# Mutating a minibinder against a Cyanovirin-N domain-containing protein

The target is a Cyanovirin-N domain-containing protein from Petromyces alliaceus.

Target sequence: MRPVNLARAAMVTWALQFGSAVAAERTNWKVEVFLDDLCEQSTGVWIDNHKSGCERLDSLPDIRSIKATGDDLNARCGWNVFACENTECQKGWELQKDICLRVGVGDLKDAIKSYIVVETPCV

Starting binder sequence: MEVVIRQTLNVDGERREPELEVPLPPDASEAAIEAAVALARAYVRRNLERARAEAPGPVETTYEIYLQ

A model of the two together, with the target as the first chain:
Amino acid sequence: MRPVNLARAAMVTWALQFGSAVAAERTNWKVEVFLDDLCEQSTGVWIDNHKSGCERLDSLPDIRSIKATGDDLNARCGWNVFACENTECQKGWELQKDICLRVGVGDLKDAIKSYIVVETPCV
Amino acid sequence: MEVVIRQTLNVDGERREPELEVPLPPDASEAAIEAAVALARAYVRRNLERARAEAPGPVETTYEIYLQ
């Protein structure tokens, strides 16, 4: 005569749900700024796993291009990066992951004067 | 050649590890190196100030600045 294990099956399902609830945090972002139009002559590199606040670039020579990298760029529960021609991070142009953004694209007419890294929603 | 800053902040138990690298020519002048270090120190100070503005509790930080 074989016992029925229905109660054990239900408890195992419940325990597995609790065991899989570990959330991953956002990975690092990296922002690099360049003196040339081709993202080749690097003059500053920032890396973090936290939003940046407005970072002013006016202590550097005129920045002509910028690139952002990281697994979580432009992703849900990740990061967006904006580059601005003013020092106040206003009316910024969004960087696309791994793509060099140079002056002369969109509303970026002169030097890039600031950037900001913001969190994207998780929902 | 570059000046590097690596910082650790503990903000209400949340660890942050911002990093800044300032590339320099291999023959950079002493003045150019000092400017890069000053920029790195300003970055460390700004990160601490922002963290304190965001958090009600204590903020702890350490950092290293070096030339490589």
């Amino acid at each position: 005569m074989r016992p029925v294990n229905l109660a054990r099956a239900a408890m195992v399902t419940w325990a597995l749900q609790f065991g899989s609830a570990v959330a991953a945090e956002r990975t690092n972002w990296k922002v690099e700024v360049f003196l040339d139009d081709l993202c080749e002559q690097s003059t500053g590199v920032w890396i973090d796993n936290h939003k940046s606040g407005c970072e002013r670039l006016d202590s550097l020579p005129d920045i002509r291009s910028i690139k952002a990298t990281g697994d979580d760029l432009n992703a849900r529960c990740g990061w967006n990066v904006f580059a601005c021609e003013n020092t106040e991070c206003q009316k910024g142009w969004e960087l696309q992951k791994d793509i060099c953004l140079r002056v002369g694209v969109g509303d970026l007419k002169d030097a890039i004067k600031s950037y900001i890294v913001v969190e994207t929603p998780c929902v | 050649m570059e000046v590097v800053i690596r910082q650790t902040l503990n903000v209400d138990g949340e660890r942050r590890e911002p990093e800044l690298e300032v590339p320099l020519p291999p023959d950079a002048s002493e003045a150019a190196i000092e400017a890069a270090v000053a920029l790195a120190r300003a970055y460390v100070r700004r990160n601490l100030e922002r963290a304190r503005a965001e958090a009600p509790g204590p903020v702890e930080t350490t950092y290293e600045i070096y030339l490589q």

All structures and changes in binding described here are computed predictions, not measurements.

## L20F+Y43P

For L20F+Y43P, predicted binding deteriorates relative to the baseline, the best design so far, which here is the starting binder. In the binder's third strand, L20 rests against target W46, and F20 reaches both V45 and W46. In the binder's first helix, Y43 lies against target W46 and E55, whereas P43 only grazes W46.

Proline removes the aromatic ring and cannot donate a helical backbone hydrogen bond, so it is the likelier cause, although the two mutations are not tested separately.

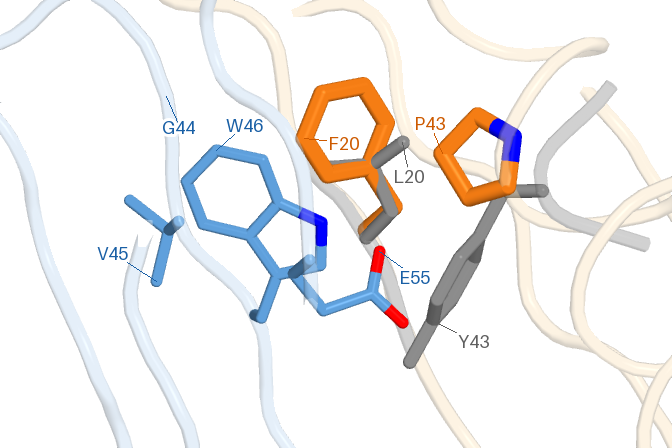
L20F+Y43P near target G44, V45, W46 and E55, with old side chains in gray, new ones in orange and target residues in blue. These views use one predicted model apiece and draw its polar contacts as dashes; the description keeps to bonds found in a majority of the models.

## E54F

Against the baseline, E54F is predicted to give a much poorer binder. E54, in the binder's first helix, only brushes target H50 and K51, yet with phenylalanine there the complex cannot be modelled with confidence. A bulky hydrophobic ring may suit this polar spot badly, but such faint contacts do not explain so large an effect.

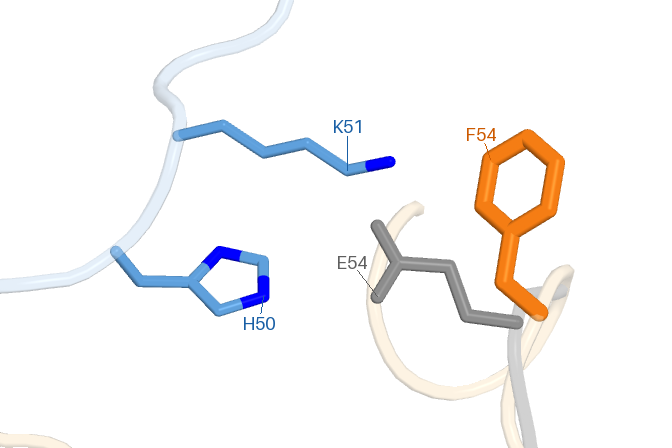
E54F, superimposed on the baseline pose, beside target H50 and K51.

## R16T+Y43W

The R16T+Y43W design is expected to be far less able to bind the target. R16, in the binder's second strand, hydrogen-bonds to target H50 and lies against it, while binder Y43 contacts target W46 and E55. The variant has no reliable pose. Threonine may be too short to reach H50, and tryptophan may crowd its neighbours, but this design cannot separate the two effects.

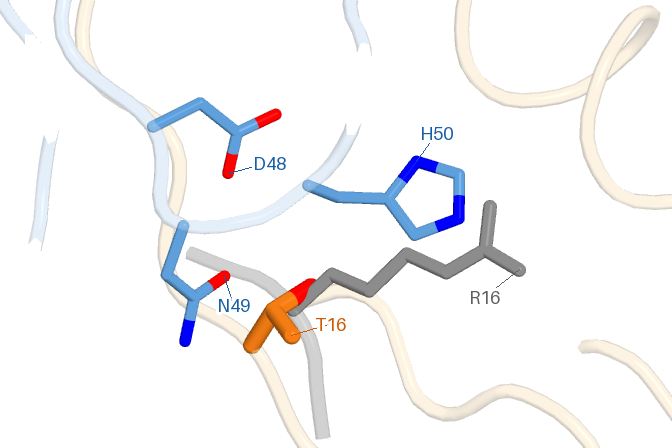
R16T, overlaid on the baseline pose, near target D48, N49 and H50.

## R46K

With R46K, modelled binding weakens relative to the baseline. Both arginine and lysine at this position in the binder's first helix form a salt bridge with target E55. One turn away, however, binder R50 loses its hydrogen bond to the backbone of target C54. The cost may therefore be indirect: a mutation can preserve charge and still disturb a neighbour.

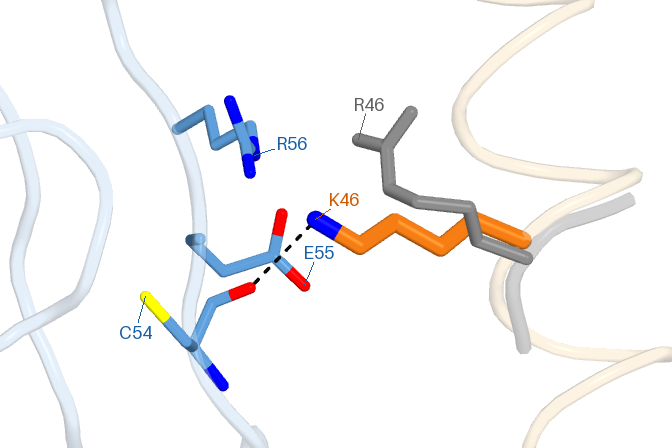
R46K near target C54, E55 and R56.

## P18V

Compared with the baseline, P18V is predicted to make a far poorer binder. P18 sits in the loop before the binder's third strand and rests on target D48. With valine, the binder's placement becomes uncertain. Proline restricts the backbone, so it plausibly holds the next residues in a shape that pairs with the target's strand.

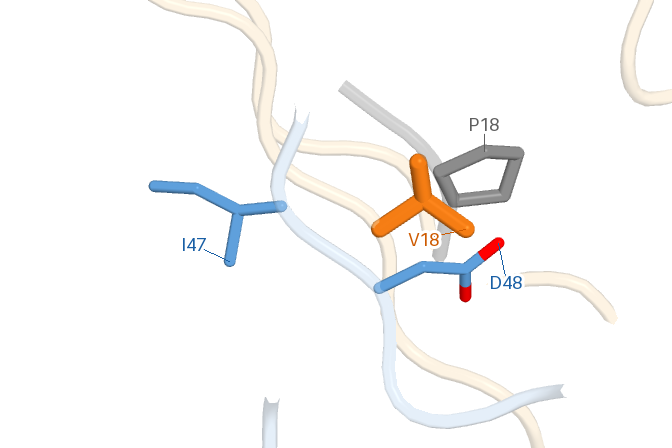
P18V beside target I47 and D48.

## R16S

The R16S design is thought to be less able to bind the target than the baseline. No dependable pose emerges, this time with binder position 16 changed alone. Serine can form hydrogen bonds, but it probably lacks the length to reach target H50 and lie along its ring as arginine does.

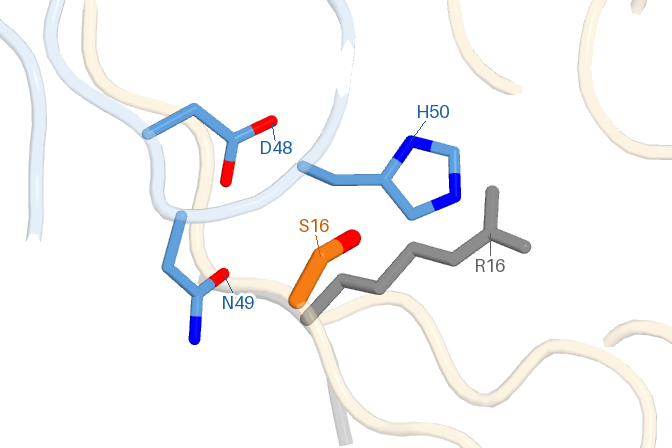
R16S near target D48, N49 and H50.

## E19R

For E19R, predicted binding improves greatly over the baseline. Position 19, in the binder's third strand, makes a backbone-to-backbone hydrogen bond with target I47 and packs against that residue, both before and after the mutation.

These unchanged contacts do not explain the gain. One possibility is electrostatic: this region of the target includes acidic D48 and E55, which may favor a positive charge over a negative one even without a direct salt bridge. E19R is carried forward into the new baseline.

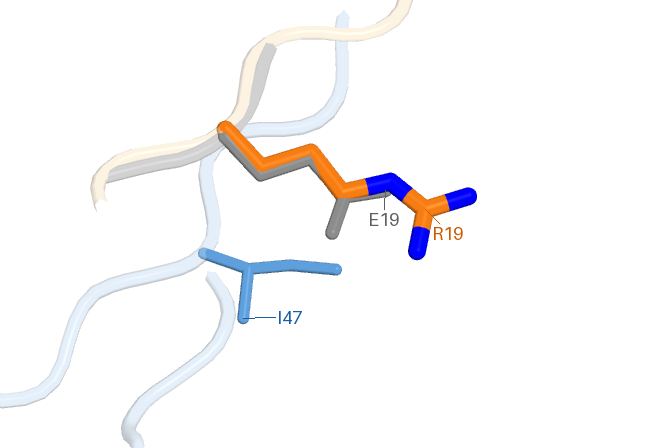
E19R beside target I47.

## E64R

Against the new baseline, E64R is predicted to leave the binder poorer. Position 64 is in the binder's fourth strand, where neither side chain makes lasting contact with the target, so the interface offers no explanation. The same charge reversal evidently has different effects at different positions.

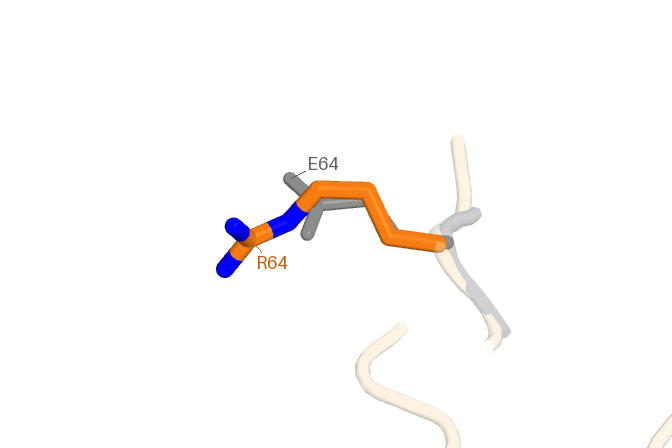
E64R, with no target residue close enough to show.

## R15Q

The R15Q design is expected to bind about as well as the baseline. R15, in the binder's second strand, only skims target N49, and Q15 has no persistent contact. Unlike its neighbour R16, this arginine seems to contribute little. The mutation is not kept.

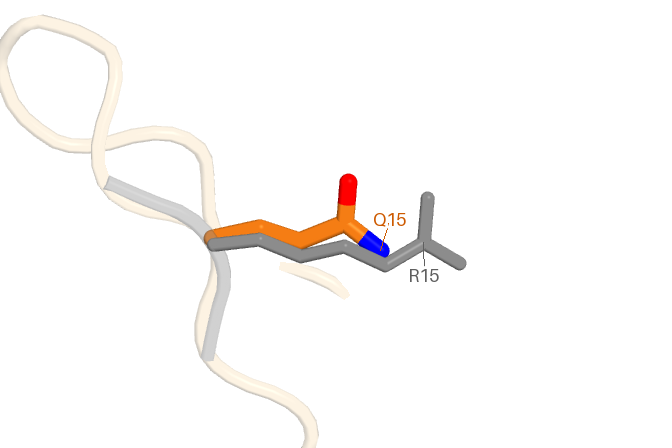
R15Q, with no target residue within drawing range.

## R16E

With R16E, computed binding falls far below the baseline. The arginine that engages target H50 gives way to an acid, and the model again fails to settle on a pose. Every replacement tried here is shorter than arginine and lacks its positive charge, so either property could matter. Glutamate may also be repelled by target D48.

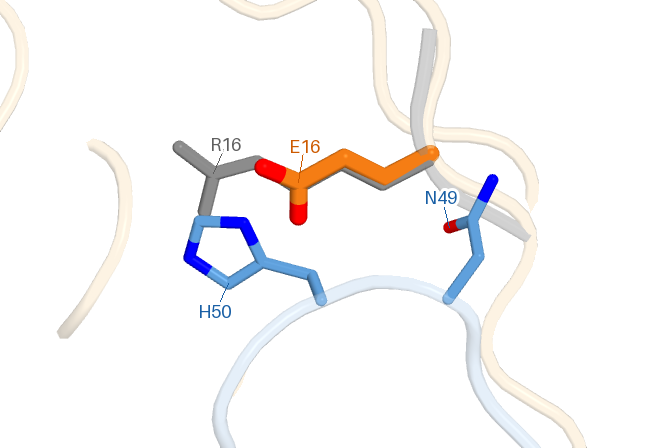
R16E, placed on the baseline pose, near target N49 and H50.

## E21L

Relative to the baseline, E21L is predicted to give a better binder. Both residues, in the binder's third strand, pair with the backbone of target V45 and rest against that valine. The partner stays the same, but the chemistry changes: leucine offers a nonpolar surface, probably a better match for valine than a carboxylate that prefers water. E21L joins E19R in the baseline.

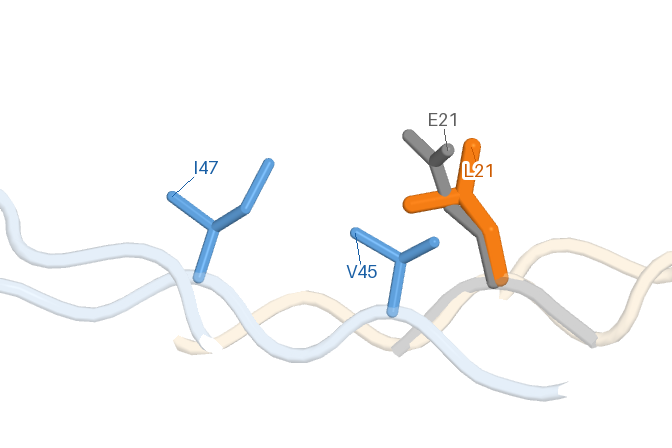
E21L beside target V45 and I47.

## A38E

The A38E design is thought to be about as able to bind as the baseline. Position 38 lies in the binder's first helix, next to L39, which touches target L60. Neither alanine nor glutamate engages the target steadily, which may be why the added charge is tolerated. The baseline keeps A38.

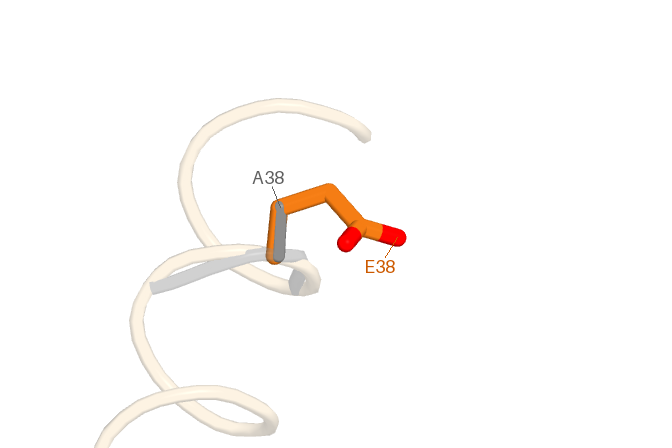
A38E, with no target residue near enough to appear.

## I5M+P56R

For I5M+P56R, modelled binding improves on the baseline. Position 5 is in the binder's first strand and position 56 in a binder loop, and neither has a sustained contact with the target before or after. The contacts therefore leave the gain unexplained. Changes in the binder's own packing, flexibility or charge are possible, and neither mutation can be credited alone. Both are carried forward.

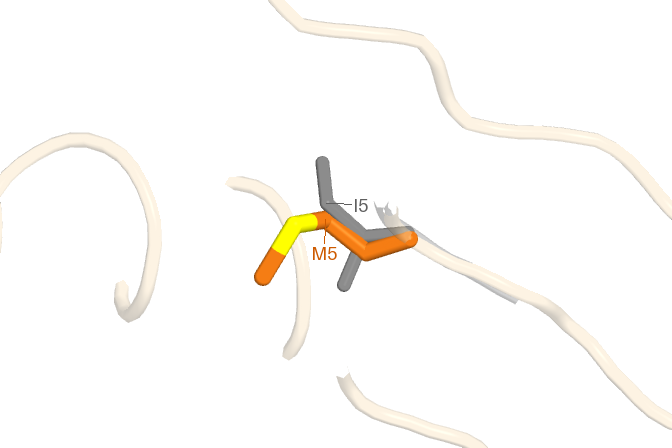
I5M, with no target residue close enough to draw.

## E54Q

Against the baseline, E54Q is predicted to leave binding essentially unchanged. Binder Q54 no longer makes even the light contact that E54 has with target H50 and K51. The negative charge thus appears dispensable, which suggests that the earlier E54F result reflects phenylalanine's bulk or hydrophobicity. E54 stays in the baseline.

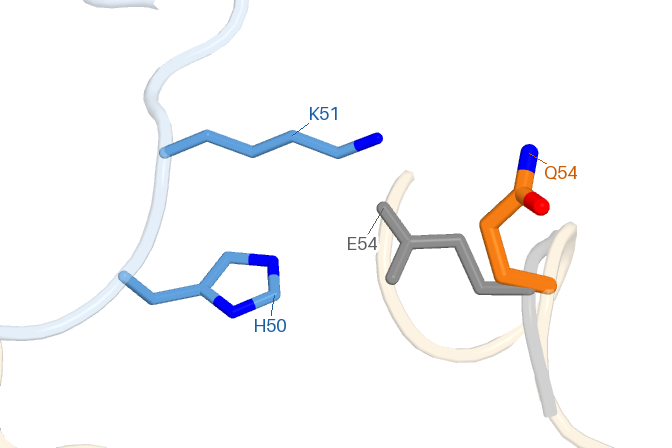
E54Q near target H50 and K51.

## L39F+R46I

The L39F+R46I design is expected to bind the target about as well as the baseline. Both mutations are in the binder's first helix. L39 touches target L60, and the larger F39 also reaches target W46. Meanwhile, I46 gives up the salt bridge to target E55, and binder Y43 loses its contact with E55 too.

Added aromatic packing may offset these losses, or the salt bridge may simply matter little. Recall that R46K keeps the bridge and still fares worse, so this contact alone does not account for the outcomes at position 46. Neither mutation is kept.

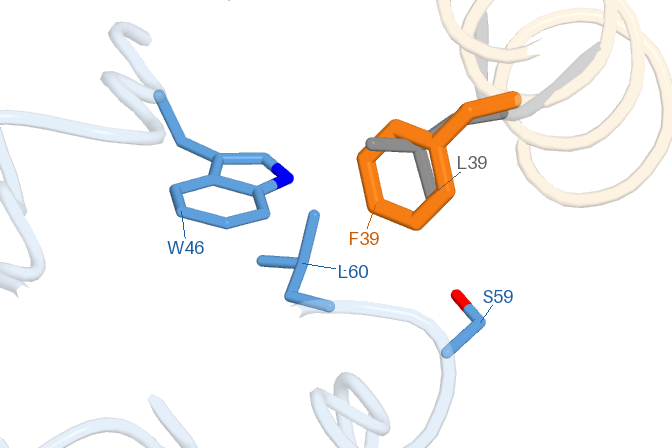
L39F near target W46, S59 and L60.

## L21M

With L21M, predicted binding remains about level with the baseline. Binder M21 keeps leucine's backbone hydrogen bond and packing with target V45. This supports the inference that the position favors a nonpolar side chain without needing leucine's exact shape. L21 is retained.

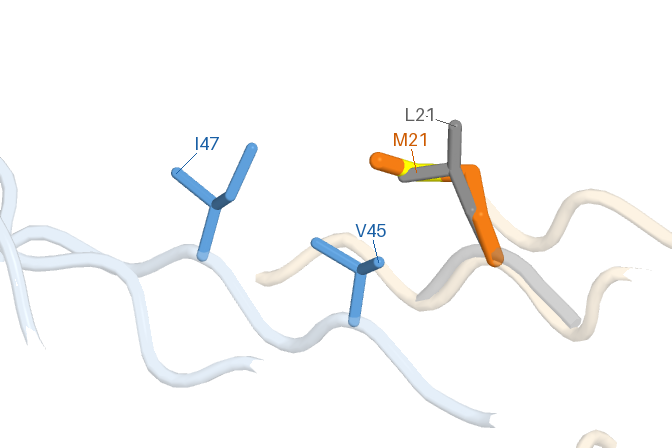
L21M beside target V45 and I47.

## The final design

The best design overall carries I5M+E19R+E21L+P56R. It is predicted to bind far better than the starting binder, and its interface is modelled with confidence.

Final binder sequence: MEVVMRQTLNVDGERREPRLLVPLPPDASEAAIEAAVALARAYVRRNLERARAEARGPVETTYEIYLQ

Most of the original contacts persist. The backbone of binder E17 now hydrogen-bonds to target N49. Binder R50 keeps its salt bridge with target E55 and its contact with G53, but no longer hydrogen-bonds to the backbone of target S52 or C54, so those bonds appear not to be essential.

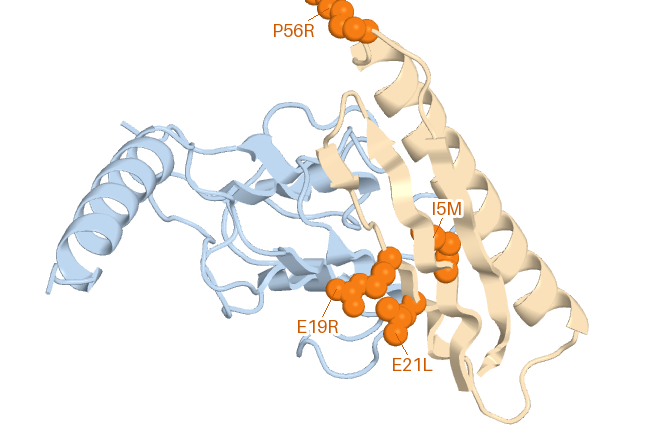
The whole final complex, with the target in pale blue, the binder in pale orange and side chains that differ from the start as orange spheres.

## What this target wants from a binder

The predictions favor a binder strand that pairs with the target's backbone at V45 and I47. On that strand, they prefer arginine to glutamate at binder position 19, and a nonpolar leucine or methionine at 21. Just before it, they favor keeping R16 against target H50 and P18 against target D48. Binder L20 and P23 complete this edge, contacting target W46 and S42/T43 respectively.

The binder's helix supplies the rest of the modelled interface: hydrophobic L39 against target L60, aromatic Y43 against W46 and E55, and positive R46 and R50 beside E55. Of these, R50 is never mutated, and R46 is replaced without a net predicted cost only alongside L39F.

The predictions argue against short or acidic residues at binder position 16, valine at 18, lysine at 46, phenylalanine at 54 and arginine at 64. They also caution against proline or tryptophan at 43, although each is tested only with a second mutation.